Reshaping a nanobody against a MerR family regulator

The binder covers a largely helical surface near the target's C-terminus, continuing onto the tail beyond it and onto nearby parts of the N-terminal half. The target is a MerR family DNA-binding transcriptional regulator from Microbacteriaceae, possibly just one domain of it, and the binder is a nanobody. All structures and binding outcomes here are computed, not measured.

Target sequence: MELTHTSPDDVLVGVSEAAHLAQLSADTIRRYADTGKLASTRTPGNQRRFRKRDVLALIPAPALAEGAA

Starting nanobody: QVQLQESGGGLVQAGGSLRLSCAASGRTFSVVIMGWFRKAPGKEREFVAAINVINGSAYYADSVKGRFAFSRDNAKNTVYLQMNSLKPEDTAVYYCVALEIYLTSSGKLEKRYYWGQGTQVTVSS

Predicted complex (target, then binder):
Amino acid sequence: MELTHTSPDDVLVGVSEAAHLAQLSADTIRRYADTGKLASTRTPGNQRRFRKRDVLALIPAPALAEGAA
Amino acid sequence: QVQLQESGGGLVQAGGSLRLSCAASGRTFSVVIMGWFRKAPGKEREFVAAINVINGSAYYADSVKGRFAFSRDNAKNTVYLQMNSLKPEDTAVYYCVALEIYLTSSGKLEKRYYWGQGTQVTVSS
């Protein structure tokens, strides 16, 4: 079984994955990191990482209405 | 993969209150948004309210704003909709809806919608 037993909230994602999840541009994700709107850390290679939970929290609740028929 | 069970509907006098519950079960880790739609006879289904279950941020349709309020119990995977100052116009079948969002192993974004069976709310004048 390929189910993960780790909490989705503990997973870190990079800028590209964050952009896809939140349906925002990579530039927007970087801007949110720079302004503190989205908490981030950096790897030793200076790459940004975000908690998946914090990225999913960017999705506005009205998105429910846009996708439901 | 996700089942939704609504409860808390019923008959109430105008000006009264009801609390709807929606419990999610199954593989709920990727559920991001939960909310409510309603369907009244002769009308199209309409959006009522939604909450991002990660941060608790809620959004309400103008017709219910100020009268309806979300709360949640994340340990039970349950959201509650407190409906106050009910009007005959609020009479409808209320459907809980959940939005699951995740990336597949190939990086594709998936969005899945799950619907409950509905609970009747009837507001008499």

Residues are numbered sequentially along each chain, not by an antibody scheme. Each round makes two replacements in the nanobody and compares the variant with the parent sequence, the best design up to that point.

What happens with F29S and V32P, both in CDR1?

Result: Predicted affinity increases, and both replacements enter the parent sequence. F29 rests on target P8, whereas the small serine only grazes P8, D9 and L56. P32 keeps the valine's contact with target L56. Binder S30 gains a hydrogen bond to target K52, I33 reaches target I59, and N52 bonds to the backbone of target A57, though N55 loses its packing there. A smaller side chain and a stiffer loop may seat CDR1 better, but their effects cannot be separated.

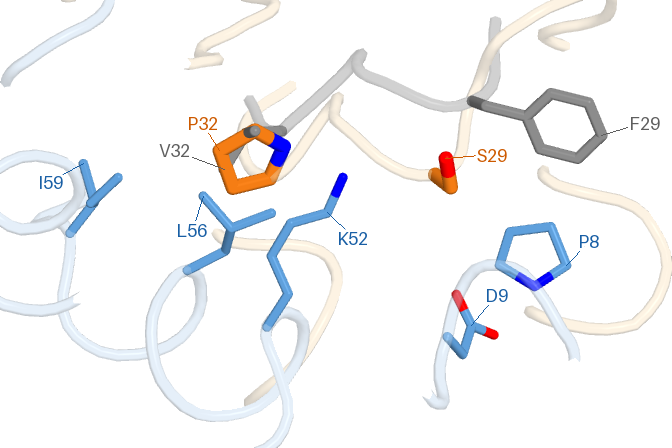
F29S and V32P near target P8, D9, K52, L56 and I59, with old side chains in gray, new ones in orange and target residues in blue. Here and below, any dashes link polar atoms that lie close in one sampled model; a bond that most other predictions lack is treated as absent in the text.

How does the design respond to S29W in CDR1 and G107Y in CDR3?

Result: Predicted affinity is about the same, so the parent sequence stays. W29 lies against target P8, and Y107 covers target E17 and H20, where glycine only brushed H20. Binder S30 loses its bond to target K52, which may offset the added packing.

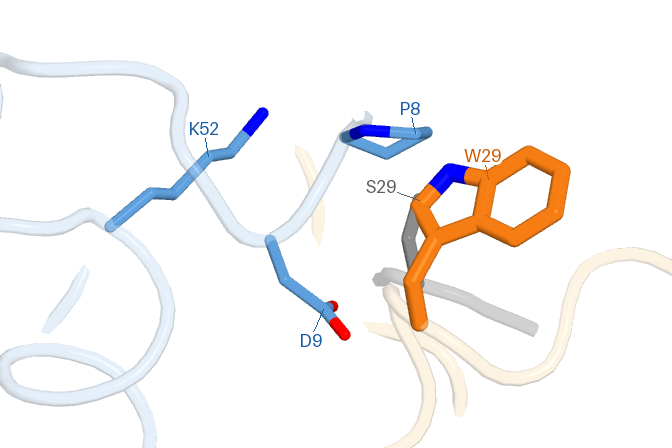
S29W with target P8, D9 and K52.

What about S30Q in CDR1 with Y113L in CDR3?

Result: There is little change in predicted affinity, and neither replacement is kept. Glutamine preserves the serine's hydrogen bond to target K52. Leucine still contacts target G67 and A68, but gives up the tyrosine's contact with L64 and its bond to the G67 backbone, losses this pairing tolerates.

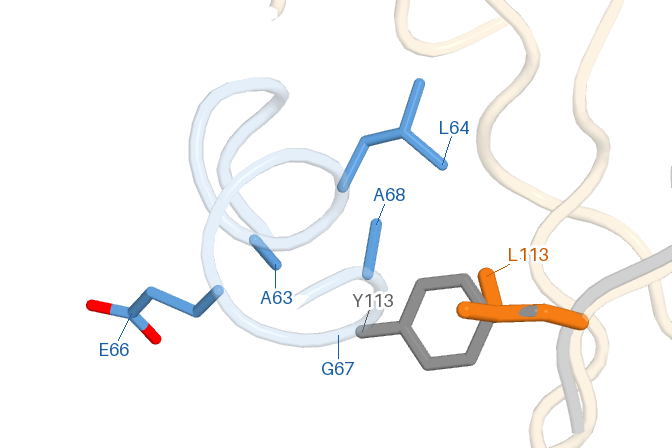
Y113L beside target A63, L64 and E66 to A68.

What follows from I33A in CDR1 and A58T in CDR2?

Result: Predicted affinity decreases sharply. I33 spans target I59, A61 and L64, while alanine scarcely reaches L64, and binder F37 loses L64 too. T58 adds only a faint contact with target A61. Removing hydrophobic bulk from the middle of the interface is the likelier cause.

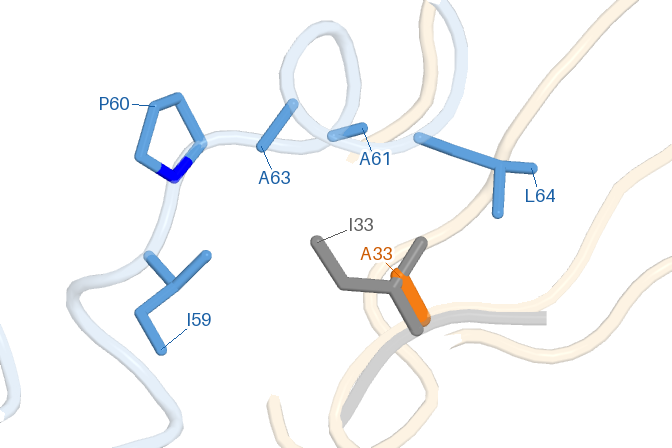
I33A with target I59, P60, A61, A63 and L64.

What do G35S in CDR1 and Y59V in CDR2 do?

Result: The pair brings a large decrease in predicted affinity. S35 presses against target L64, which glycine hardly met, and V59 contacts target A61 in place of the tyrosine's P62. Binder A50 loses target L64, L99 loses A63, and Y113 loses its bond to G67. The serine may crowd L64, or the lost ring may leave P62 unsupported.

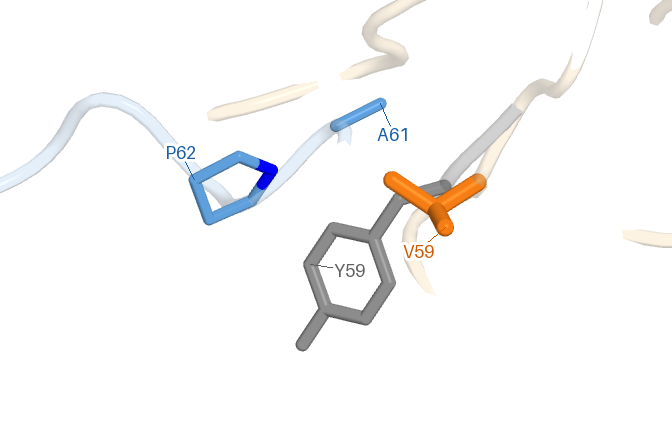
Y59V next to target A61 and P62.

How do N55S in CDR2 and E100R in CDR3 fare?

Result: Predicted affinity increases, and both are carried forward. S55 sits against target A57 instead of bonding to its backbone as asparagine did. Binder S30 gains side-chain and backbone hydrogen bonds to target D9. Position 100 has no lasting target contact before or after, so the contacts do not show what the charge reversal contributes.

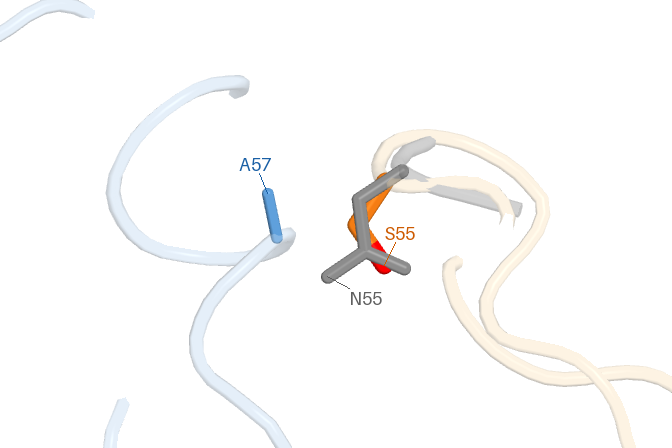
N55S beside target A57.

What comes of V31I in CDR1 and Y113H in CDR3?

Result: The variant shows an increase in predicted affinity and becomes the parent sequence. Histidine keeps contact with target A68 and bonds to the backbone of L64 and E66, where tyrosine bonded to G67. Binder K111 gains a salt bridge to target E66, while R45 loses its bond to the A68 backbone. Position 31 stays clear of the target. A compact polar ring plausibly suits the tail's exposed backbone, though I31 could help indirectly.

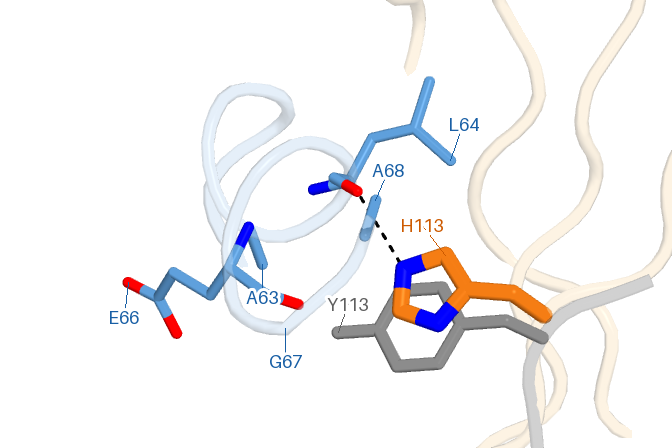
Y113H among target A63, L64 and E66 to A68.

What is the effect of S29N and S30R, neighbors in CDR1?

Result: Predicted affinity decreases. N29 lets go of target P8. R30 forfeits the serine's bonds to target D9 and K52 and puts a positive charge near that lysine. Lost bonds and repulsion probably outweigh a new contact between binder V53 and target M1.

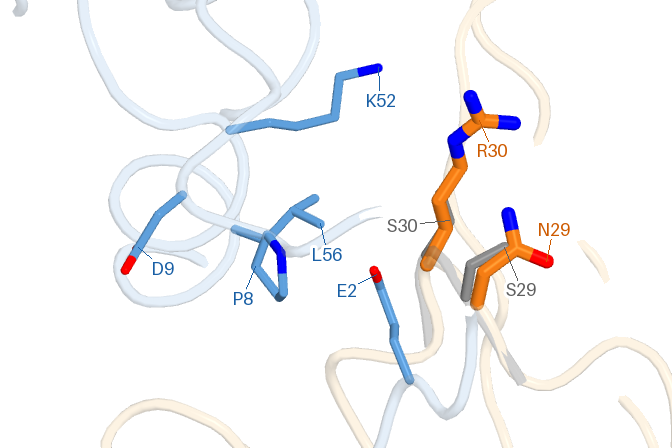
S30R and S29N near target E2, P8, D9, K52 and L56.

What happens with N52G in CDR2 and I101W in CDR3?

Result: Predicted affinity decreases steeply, and the variant cannot be placed reliably on the target. In the parent sequence, N52 bonds to the backbone of target L56, A57 and I59, and I101 lies against I59. Glycine has no side chain to make those bonds, and tryptophan may be too large. Either could be responsible.

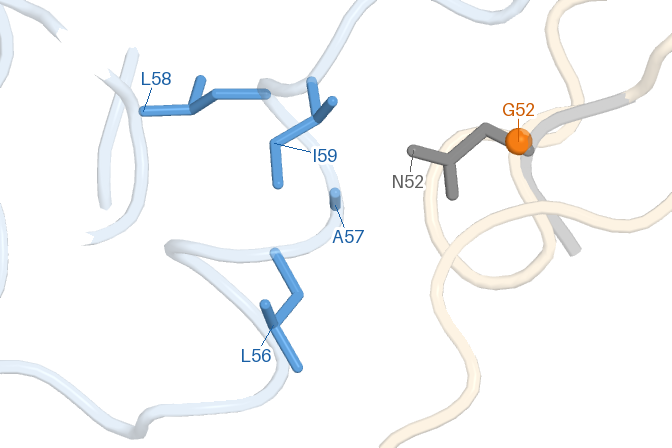
N52G laid onto the earlier design's pose, with target L56 to I59.

How does the design take S57E in CDR2 with V97F in CDR3?

Result: A large decrease in predicted affinity follows. V97 contacts target L64, but phenylalanine meets A65 instead. Binder F37 and A50 also lose L64, and R45 loses a bond to the backbone of target A69. E57 gives up only a marginal contact with target A61, so the larger ring displacing L64 is the more likely explanation.

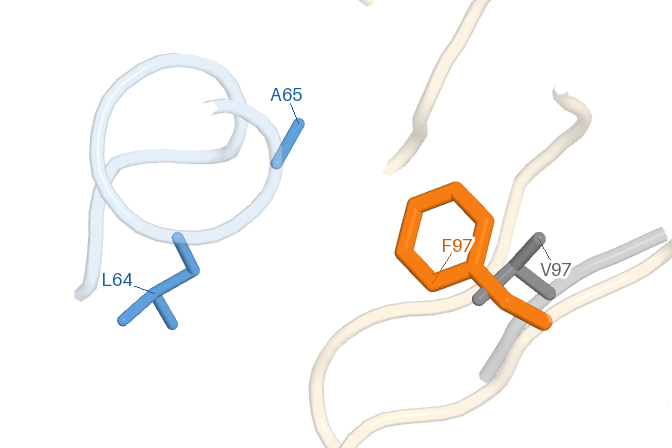
V97F with target L64 and A65.

What about I54P in CDR2 and L109I in CDR3?

Result: Predicted affinity decreases. Proline keeps target R53 and A57 but loses L56, and binder N52 loses its bond to A57. I109 shifts from target L21 and Q23 to H20 and L21, while binder L103 loses L21. H113 picks up target G67, but both hydrophobic patches appear to fit less well.

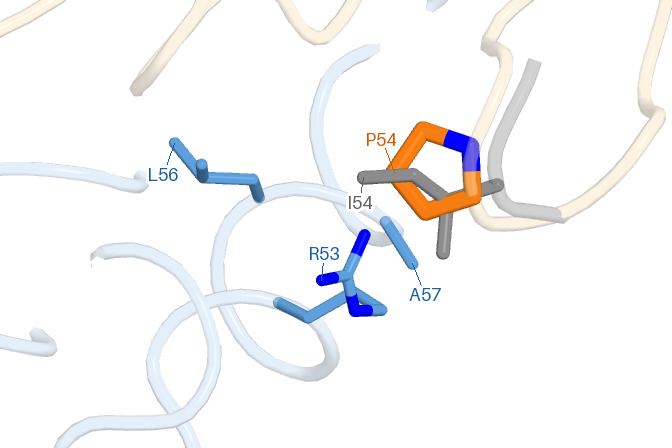
I54P against target R53, L56 and A57.

What do A50V in CDR2 and V97F in CDR3 do together?

Result: The decrease in predicted affinity is large. Both positions lose target L64: V50 contacts A61 and A65, and F97 contacts A68. Binder I33, F37 and L99 lose target I59, A65 and A63, respectively. Both variants carrying F97 fare badly, suggesting little spare room around L64, although neither isolates it.

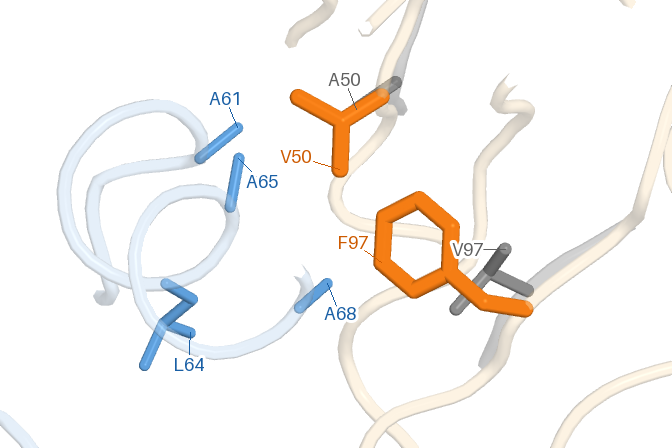
A50V and V97F with target A61, L64, A65 and A68.

What follows from S29E in CDR1 and L99H in CDR3?

Result: Predicted affinity decreases. E29 stays against target P8, as the serine does in the current parent sequence. Histidine only skims target A63 and L64, which leucine covered. Binder H113 gains target G67, but F37 loses A65, R45 its bond to A69, and K111 its salt bridge to E66. A polar ring in this hydrophobic spot may unsettle the tail.

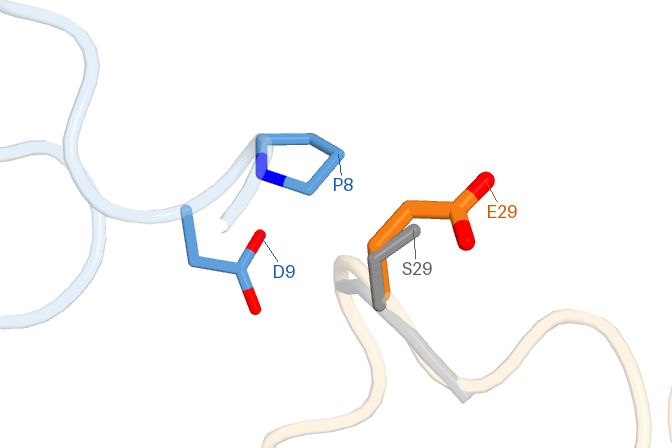
S29E near target P8 and D9.

How do P32K in CDR1 and L103K in CDR3 fare?

Result: Predicted affinity decreases greatly, with no dependable model of the complex. In the parent sequence, P32 contacts target L56, and L103 lies across E17, H20 and L21. Both replacements put charge where nonpolar side chains met target leucines, a likely cost even with E17 nearby.

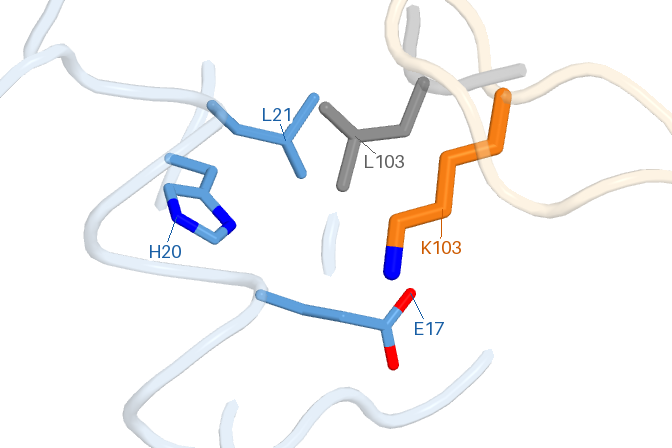
L103K laid onto the earlier design's pose, with target E17, H20 and L21.

What comes of S29D in CDR1 and A50Y in CDR2?

Result: This pair causes a sharp decrease in predicted affinity. D29 keeps target P8 but brings its negative charge near D9. Y50 adds target A65 to the alanine's A61 and L64, yet binder F37 loses L64 and A65, and V97 loses L64. The ring seems to wedge the target away from its other partners.

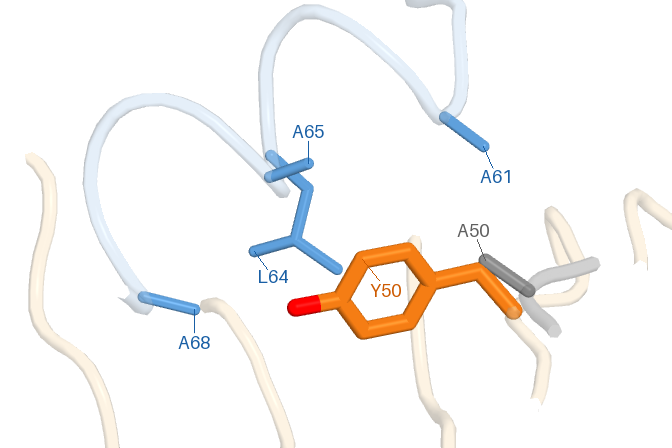
A50Y with target A61, L64, A65 and A68.

What happens when S29D is paired with K108R in CDR3?

Result: Predicted affinity is essentially unchanged, and the parent sequence is retained. D29 again contacts target P8 close to D9. R108 brushes target H20, which lysine did not, and binder R45 loses its bond to target A69. Since D29 is tolerated here, A50Y probably explains the previous round's loss.

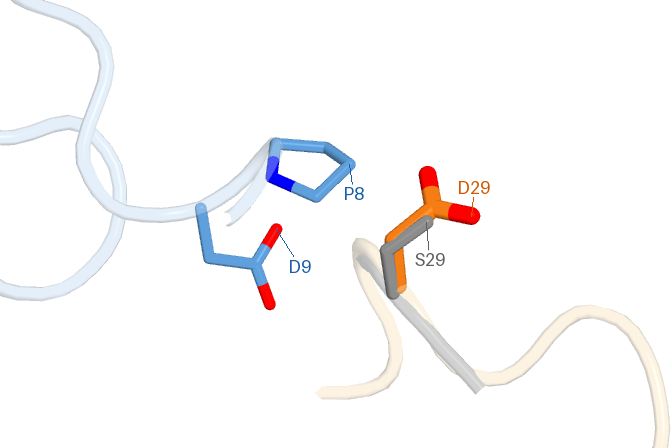
S29D beside target P8 and D9.

What is the effect of L109M and K111Y, both in CDR3?

Result: Predicted affinity decreases. M109 keeps target L21 but trades Q23 for H20. Y111 retains the lysine's hydrogen bond to Q23 and leans against it, but cannot form the salt bridge to target E66. Binder H113 gains target G67. The lost charge pair may matter, as may the shift at 109, which also appears in the weaker L109I variant.

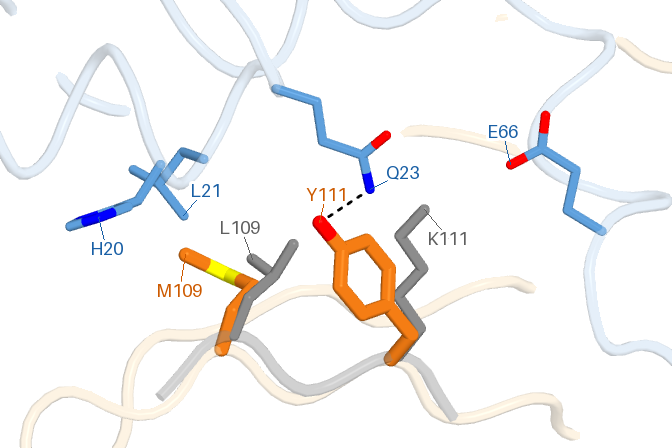
L109M and K111Y with target H20, L21, Q23 and E66.

How does the design respond to I33W in CDR1 and I51F in CDR2?

Result: There is a large decrease in predicted affinity, and the binding position becomes uncertain. In the parent sequence, I33 fits against target I59, A61 and L64, while I51 only grazes A61. Tryptophan may overfill the space, and phenylalanine could disturb the nanobody's own packing. Together with the I33A round, this suggests that position 33 needs a medium-sized side chain.

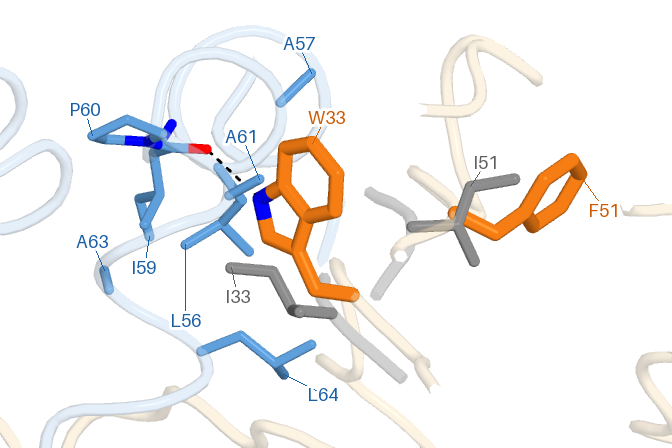
I33W and I51F laid out with target L56, A57, I59 to A61, A63 and L64.

What do S29Y in CDR1 and I54F in CDR2 do?

Result: Predicted affinity holds about level, and neither is kept. Y29 contacts target P8, as serine does. F54 preserves the isoleucine's contacts with target R53, L56 and A57 and adds D9. Binder S30 loses its bond to target K52, as it did alongside W29, perhaps canceling the extra contact.

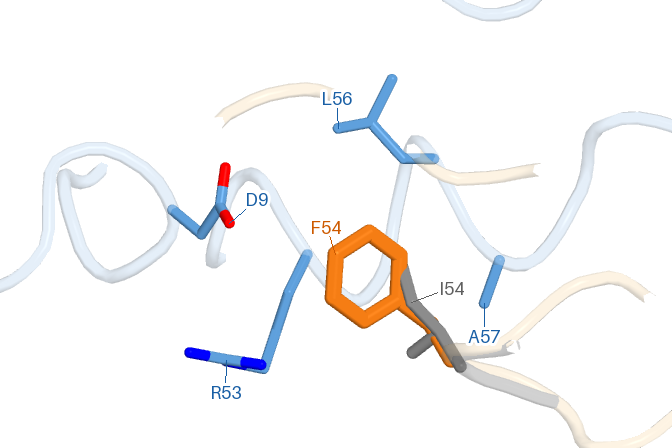
I54F with target D9, R53, L56 and A57.

The best design overall comes from the seventh round and carries F29S, V31I, V32P, N55S, E100R and Y113H. Its predicted affinity is much higher than that of the starting nanobody, and its interface is modelled with confidence.

Final nanobody: QVQLQESGGGLVQAGGSLRLSCAASGRTSSIPIMGWFRKAPGKEREFVAAINVISGSAYYADSVKGRFAFSRDNAKNTVYLQMNSLKPEDTAVYYCVALRIYLTSSGKLEKRHYWGQGTQVTVSS

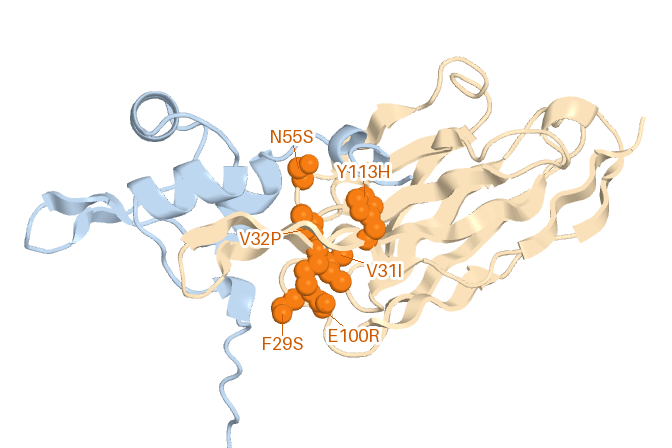
The whole final complex, with the target in pale blue, the binder in pale orange and side chains that differ from the start as orange spheres.

What does this target want from a binder? The predictions favor a close-fitting hydrophobic cradle for target L64 and its neighbors, built from binder I33, F37, A50, V97 and L99, with glycine left at 35 and Y59 over target P62. Nonpolar side chains also appear to suit binder 32 and 54 at target L56, 101 at I59, and 103 and 109 at L21.

Around that core, the predictions favor well-placed polar groups: binder N52 to the backbone of target L56, A57 and I59, S30 to D9 and K52, H113 to the backbone of L64 and E66, and K111 to Q23 and E66. Binder position 29 accepts varied side chains. The models argue against extra bulk at 50 or 97, a much smaller or larger residue at 33, polar or charged groups in the hydrophobic contacts, and a positive charge at 30 beside target K52. Because replacements come in pairs, each single-position preference remains an inference.